# Substitutions in a minibinder against a Shewanella PaaI family thioesterase

The target was a PaaI family thioesterase from Shewanella.

Target sequence: MTGLQAMQAMMVGKIPPPTMSQTLPMALVKVETGMVVFEATADERHLNPMGGVHGGFAATVLDSATACAVHSALADNQSYATIDLQVKMVRPVPKGKLIFAQGELQNLSKSLAISHATLKDEQGKLLATATCSCLVKTHES

Starting binder: SNYDNLSDAEIISGQEILIEQLKGKGELAALGAEILKERLVEFIAISKEVPESDAKYQDAYYDARDLIRVLTPVFINN

Predicted starting complex, target first:
């Protein structure tokens, strides 16, 4: 099963989503080769002591979007590991509102993948961005 | 970047140096070193068998160059 096929199966409920979704309300809502869209909603469990949505919520959604954009372009004999995730916070994540992360593959070679993601609110305002570097390994035989 | 327009010898030396520098830097660095070792063997073979204009050469060259460029700031110079 290719990475694209696995994510398509997850979207239609043929295989379970990652268990991170039990902690953070997020779901894959679109996948194409090299592109994914997640939706998410922060709730009362995801707040910092000041009552704002914790930056780690945005970072987790962006980690998923950048990694899955890579995974969607991999063959069934390839694996990847994220080695660098750089997140820039732009605006506060609104509590209780839908947010959308779009991940896009920027470059894929035999050994490396580079991806980017944006996190936006329902009005399309930018909340955060991320850049991701992954090692790619091909498993022969 | 420091690795643009590098000779075969400079790419090979850069990979060899980085493999050594990654020792003791953790399991992700070790995975990076493992991949570098595989690409080093492959690049040496390709560089002897096809001209620099060949797509196989260019793919191997840029993959090796980009590995050095990405892994160095992540594991070495942070």
């Amino acid at each position: 099963m290719t990475g694209l096929q696995a994510m398509q199966a997850m979207m239609v409920g043929k295989i379970p989503p990652p268990t991170m979704s039990q902690t953070l309300p997020m779901a894959l809502v679109k996948v194409e080769t090299g592109m994914v869209v997640f939706e998410a909603t922060a709730d009362e469990r995801h707040l910092n002591p000041m009552g704002g949505v914790h930056g780690g919520f945005a970072a987790t959604v962006l980690d998923s979007a950048t990694a899955c954009a890579v995974h969607s372009a991999l063959a069934d004999n390839q694996s990847y590991a994220t080695i660098d995730l750089q997140v820039k916070m732009v605006r506060p994540v609104p509590k209780g509102k839908l947010i959308f992360a779009q991940g896009e593959l920027q470059n894929l070679s035999k050994s490396l993948a580079i991806s980017h993601a944006t996190l936006k609110d329902e009005q399309g305002k930018l909340l955060a961005t991320a850049t991701c570097s992954c090692l790619v390994k091909t498993h022969e035989s | 970047s420091n690795y643009d327009n590098l000779s075969d010898a400079e790419i090979i030396s850069g990979q060899e140096i980085l493999i050594e520098q990654l020792k003791g830097k953790g399991e992700l660095a070790a995975l990076g070193a493992e991949i570098l070792k595989e690409r080093l063997v492959e690049f040496i073979a390709i560089s002897k068998e096809v001209p620099e204009s060949d797509a196989k050469y260019q793919d191997a060259y840029y993959d090796a160059r980009d590995l050095i460029r990405v892994l160095t700031p992540v594991f070495i110079n942070n």

All structures and effects on binding were computed, not measured.

## D66W

Binder D66, in helix 3, only grazed target N107 and L112. With D66W, predicted affinity worsened greatly. The tryptophan packed against L112, but binder L28 lost target I83 and binder D63 lost part of its hold on the K110–S111 loop. The bulky ring may have shifted the binder.

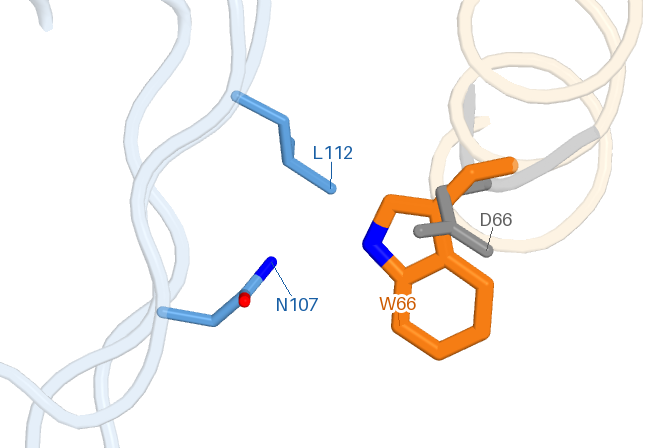
D66W near target N107 and L112, with the old side chain gray, the new one orange and target residues blue. Here and below, any dashes link polar atoms that lie close in one sampled model; the text counts only contacts that most of the models share.

## E34K/D63S

Binder E34, in helix 2, formed a salt bridge with target K137, while D63, in helix 3, hydrogen-bonded to target S109, S111 and the backbone of K110 and S111. The E34K/D63S change sharply decreased predicted affinity. The new lysine faced K137's like charge, and the serine scarcely reached K110. Either could have contributed.

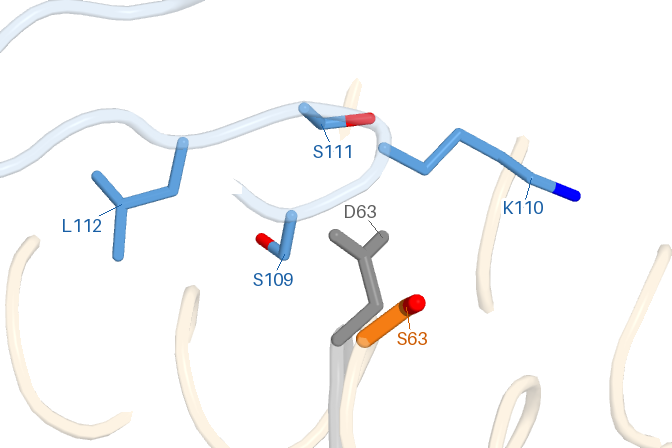
D63S beside target S109, K110, S111 and L112.

## I35F/L67I

Binder I35, in helix 2, rested on target L135, and L67, in helix 3, on target S111 and L112. I35F/L67I was predicted to make a much looser binder. It could not be placed reliably on the target, so the cause remained unclear.

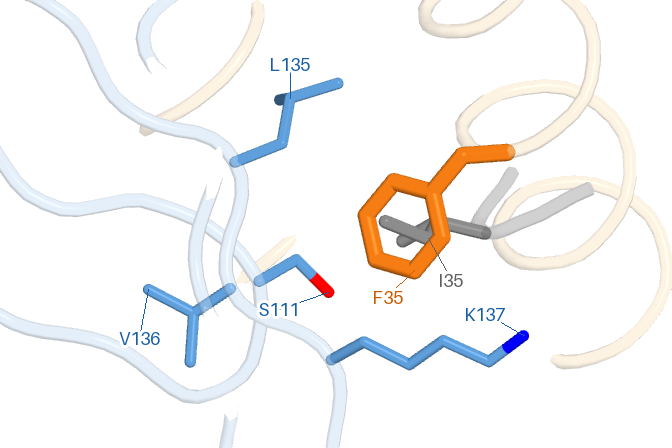
I35F with target S111, L135, V136 and K137.

## I17E/L40K

Neither binder I17, in helix 1, nor L40, in helix 2, touched the target consistently. In predicted affinity, I17E/L40K came out ahead, and it became the best design so far. The new residues also stayed off the target, although binder V74 gained packing on target I83. The contacts offered no clear explanation, and the substitutions were not tested separately.

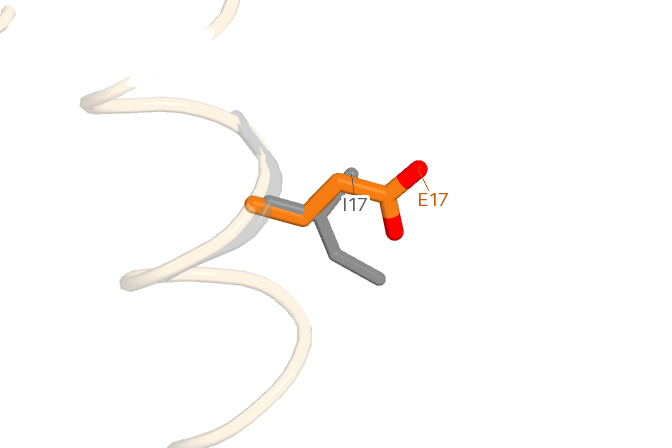
I17E, with no target residue close enough to draw.

## I35M/E38R

In binder helix 2, I35 packed against target L135 and E38 brushed target K137. Computed affinity fell steeply with I35M/E38R. Methionine reached both S111 and L135, but arginine found no steady partner, and binder E34's salt bridge to K137 disappeared. Repulsion of K137 or a poorer methionine fit could have been responsible.

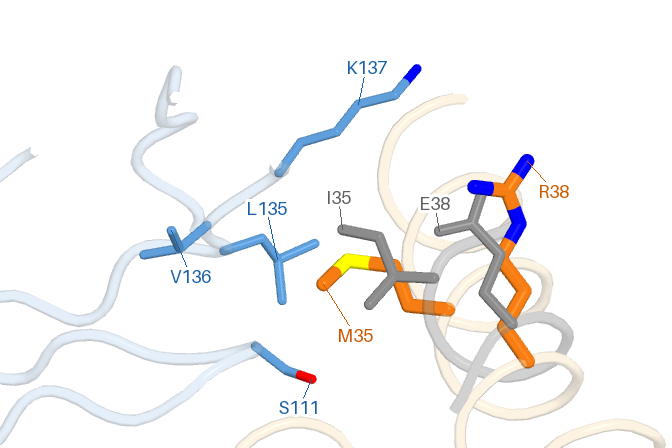
I35M/E38R near target S111, L135, V136 and K137.

## L31F

Binder L31, in helix 2, lay against target L135. The L31F change decreased predicted affinity. Phenylalanine touched L135 and K137, and binder E38 and L71 gained contacts, while binder V74 left target I83. The larger ring perhaps altered how the helices sat; extra contacts did not ensure a better fit.

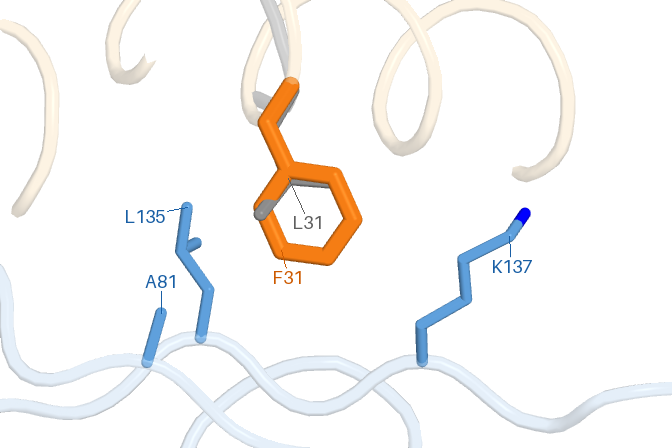
L31F beside target A81, L135 and K137.

## R39N/V70I

Binder R39, in helix 2, packed against target K110 and S111 and hydrogen-bonded to S111. V70, in helix 3, rested on target L112. R39N/V70I was expected to bind far more loosely than the best design so far. Isoleucine kept the L112 contact, but asparagine hardly reached S111. Losing arginine's reach plausibly mattered, though isoleucine may also have hurt.

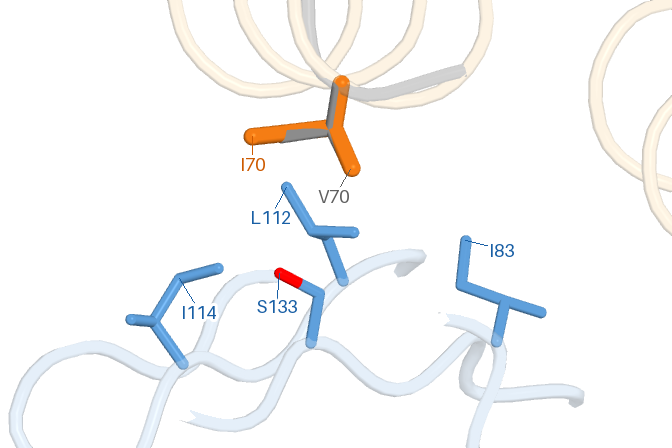
V70I among target I83, L112, I114 and S133.

## F75I

Binder F75, in helix 3, packed against target I83. The F75I mutant came out far behind in modelled affinity. Isoleucine made no lasting target contact, and binder V74 lost target D84. Although binder V70 now touched I83, the aromatic ring's reach seemed hard to replace.

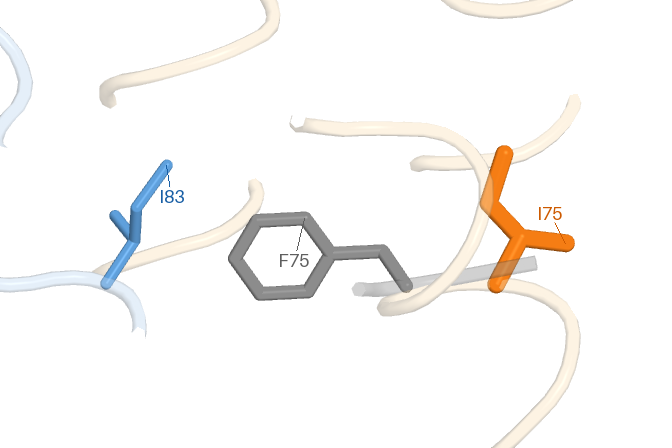
F75I near target I83.

## V70W

Binder V70 sat against target L112. With V70W, predicted affinity worsened markedly. Tryptophan spread across target L112, I114 and S133, and contacts appeared elsewhere. These did not explain the decline, though the ring may have been too large to sit comfortably against the strands.

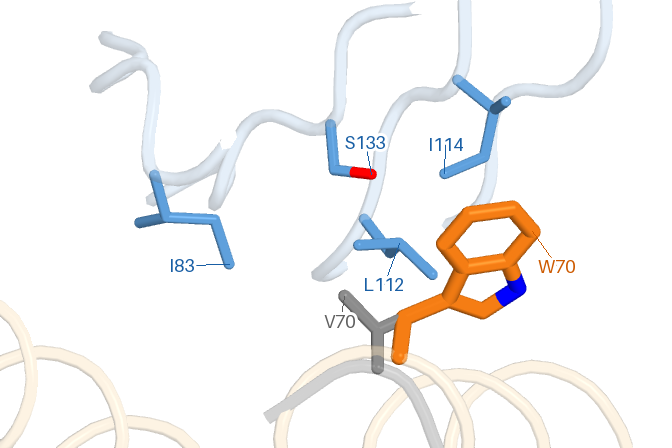
V70W with target I83, L112, I114 and S133.

## R39A

Binder R39 hydrogen-bonded to target S111 and lay against K110, despite sharing its positive charge. The R39A change lowered computed affinity. Alanine made only marginal contact with S111, suggesting that arginine's packing and hydrogen bond outweighed the repulsion.

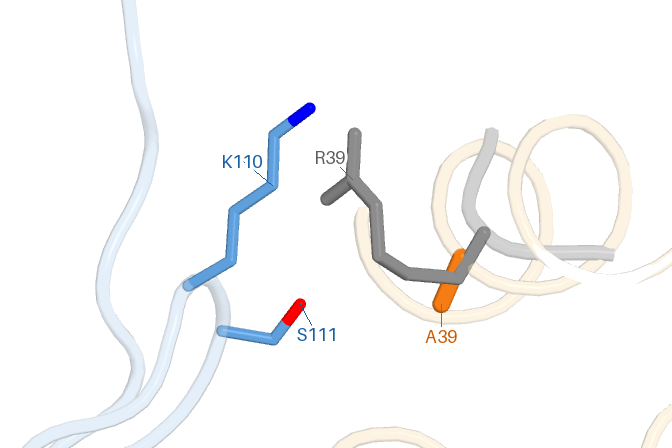
R39A beside target K110 and S111.

## E34R/V74F

Binder E34 paired with target K137, and V74, in helix 3, packed against target I83 and D84. E34R/V74F made a much looser binder in the prediction. Arginine had no stable target contact. Phenylalanine kept valine's partners, but neighbouring F75 came off I83. Charge reversal, crowding or both could have been at fault.

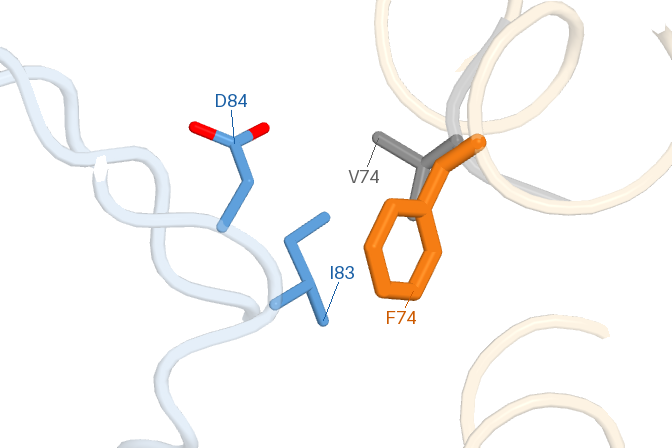
V74F against target I83 and D84.

## D63N

Binder D63 packed against the target's S109–S111 stretch and hydrogen-bonded to its serines and backbone. The predicted affinity of D63N trailed the best design so far. Asparagine, similar in size but neutral, only skimmed S109 and K110. The loop probably suited a carboxylate, which accepts hydrogen bonds through both oxygens.

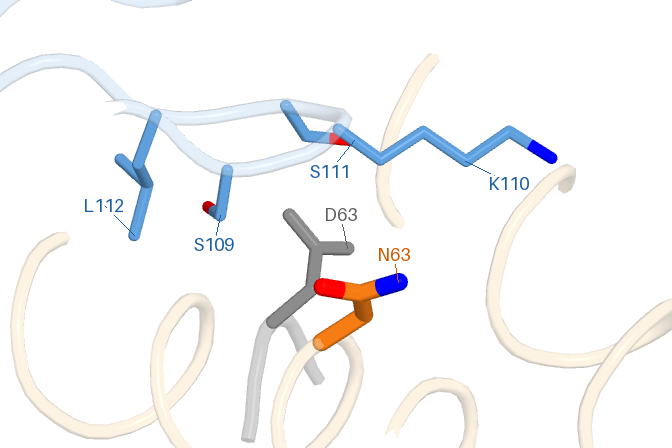
D63N near target S109, K110, S111 and L112.

## E42R

Binder E42, in helix 2, formed a salt bridge with target K110. Modelled affinity dropped sharply with E42R. Arginine held no target contact, and binder R39 lost its hydrogen bond to target S111. The glutamate had probably offset the neighbouring positive charges of R39 and K110.

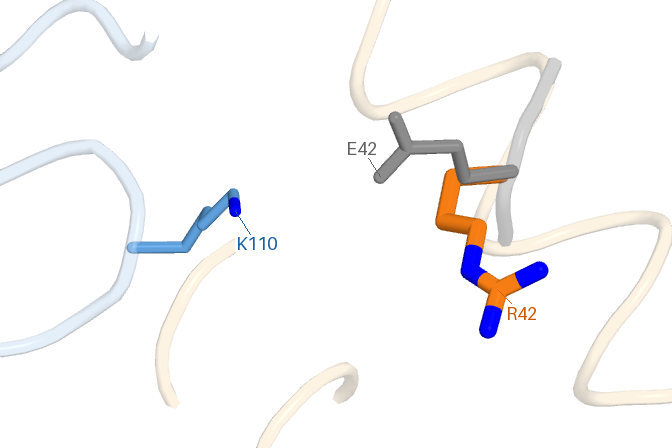
E42R near target K110.

## A55P

Binder A55, in helix 3, had no consistent target contact. The A55P change left predicted affinity about the same and was not kept. Proline also stayed clear of the target, which may explain why it was tolerated. Binder V74 lost target I83 without evident cost.

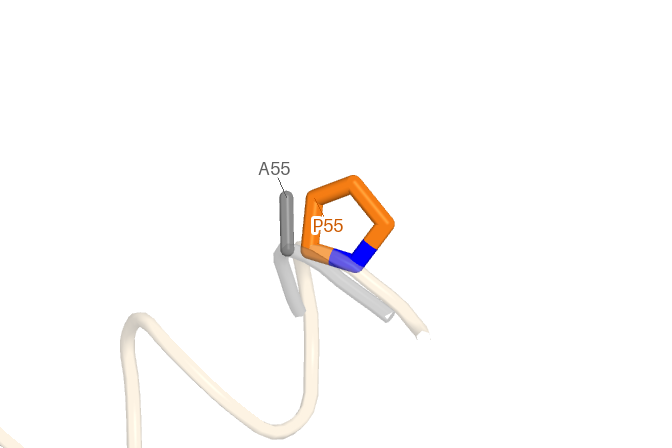
A55P, with no target residue within drawing range.

## V70S

Binder V70 offered target L112 a small hydrophobic surface. V70S was predicted to loosen binding greatly. Serine still touched L112, but binder R39 lost its S111 hydrogen bond and binder F75 left target I83. Together with V70W, this suggested a need for a nonpolar side chain of modest size.

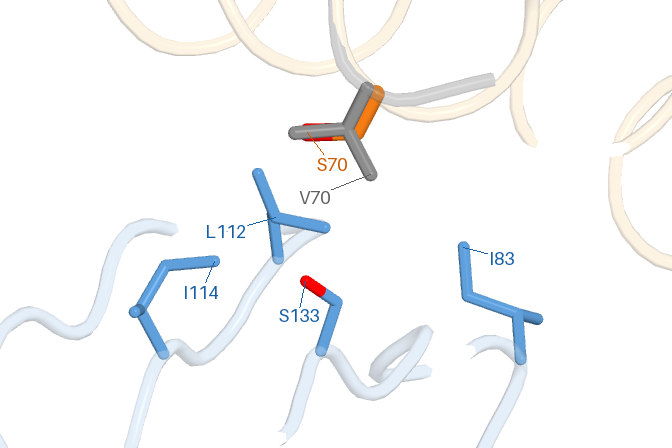
V70S among target I83, L112, I114 and S133.

## E34M

Binder E34 was the salt-bridge partner of target K137. In computed affinity, E34M came out roughly even, and it was not carried forward. Methionine packed against K137, perhaps compensating through the lysine's hydrocarbon stem. The salt bridge itself appeared dispensable.

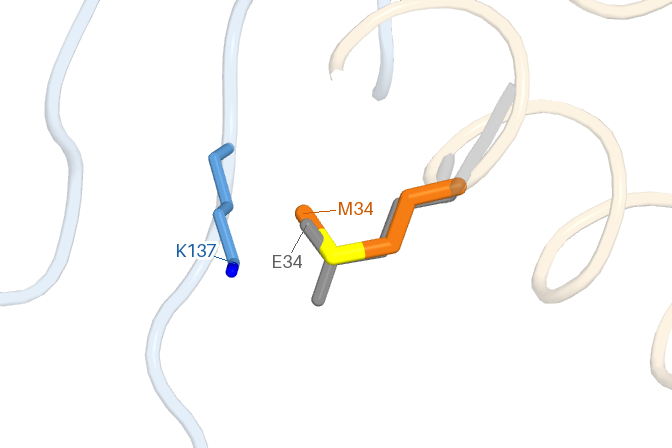
E34M beside target K137.

## P73D

Binder P73, in helix 3, made no steady contact with the target. Predicted affinity improved with P73D, which joined I17E/L40K in the best design so far. Aspartate stayed off the target too, so contacts did not explain the gain. Proline lacks a backbone hydrogen-bond donor, and replacing it may have steadied the helix carrying V70, V74 and F75.

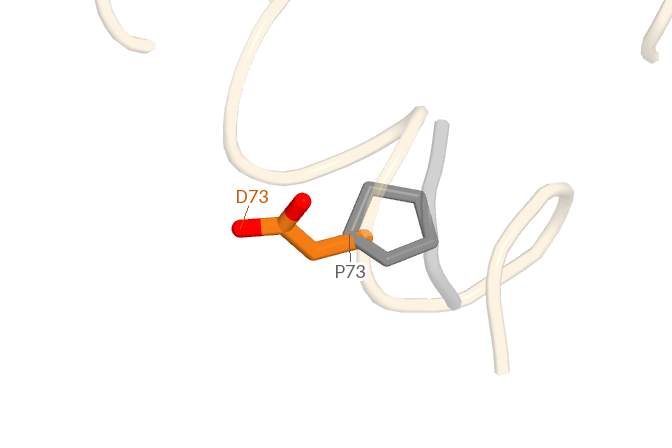
P73D, with no target residue near enough to show.

## D66L

Binder D66 lightly touched target N107 and L112. The D66L change reduced predicted affinity and was dropped. Leucine packed against target L112 and I114, so the contacts gave no obvious cause. As with tryptophan, a larger hydrophobic residue may have suited this partly polar spot less well than aspartate.

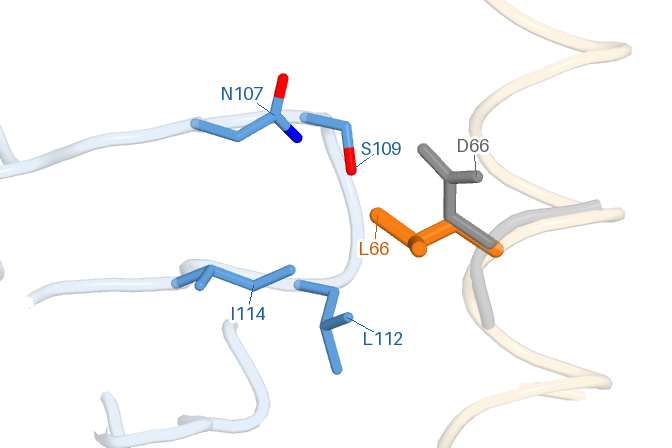
D66L near target N107, S109, L112 and I114.

## The final design

The best design overall carried I17E/L40K/P73D. It had a confidently modelled interface and far better predicted affinity than the starting binder.

Final binder: SNYDNLSDAEIISGQEELIEQLKGKGELAALGAEILKERKVEFIAISKEVPESDAKYQDAYYDARDLIRVLTDVFINN

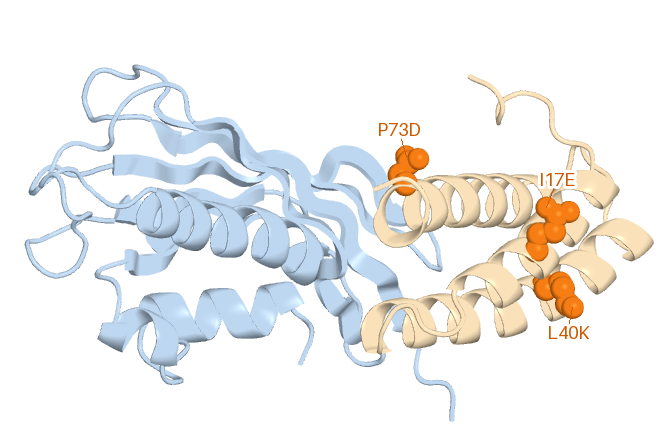
The whole final complex, with the target pale blue, the binder pale orange and the changed side chains as orange spheres.

## What the predictions favored

Along the target's strands, the predictions favored closely fitted hydrophobic side chains: binder L28, V74 and F75 on target I83, binder L31 and I35 on target L135, and binder V70 on target L112. Position 75 did better with an aromatic ring, 31 with leucine, and 70 with valine than with tryptophan or serine. L28 was never varied, and I35, L67 and V74 changed only in pairs, leaving their requirements uncertain.

At the target's K110–S111 loop, where binder L67 also packed, the predictions favored a hydrogen-bonding aspartate at binder position 63, a long arginine at 39 and a glutamate at 42 to pair with K110. Position 34 tolerated glutamate or methionine near target K137.

Changes to avoid included hydrophobic bulk at 66, positive charge at 42 and possibly at 34 or 38, and enlarging side chains merely to add contacts. The predicted gains came from replacing nonpolar residues with charged ones at positions off the interface, leaving the contacting side chains in place.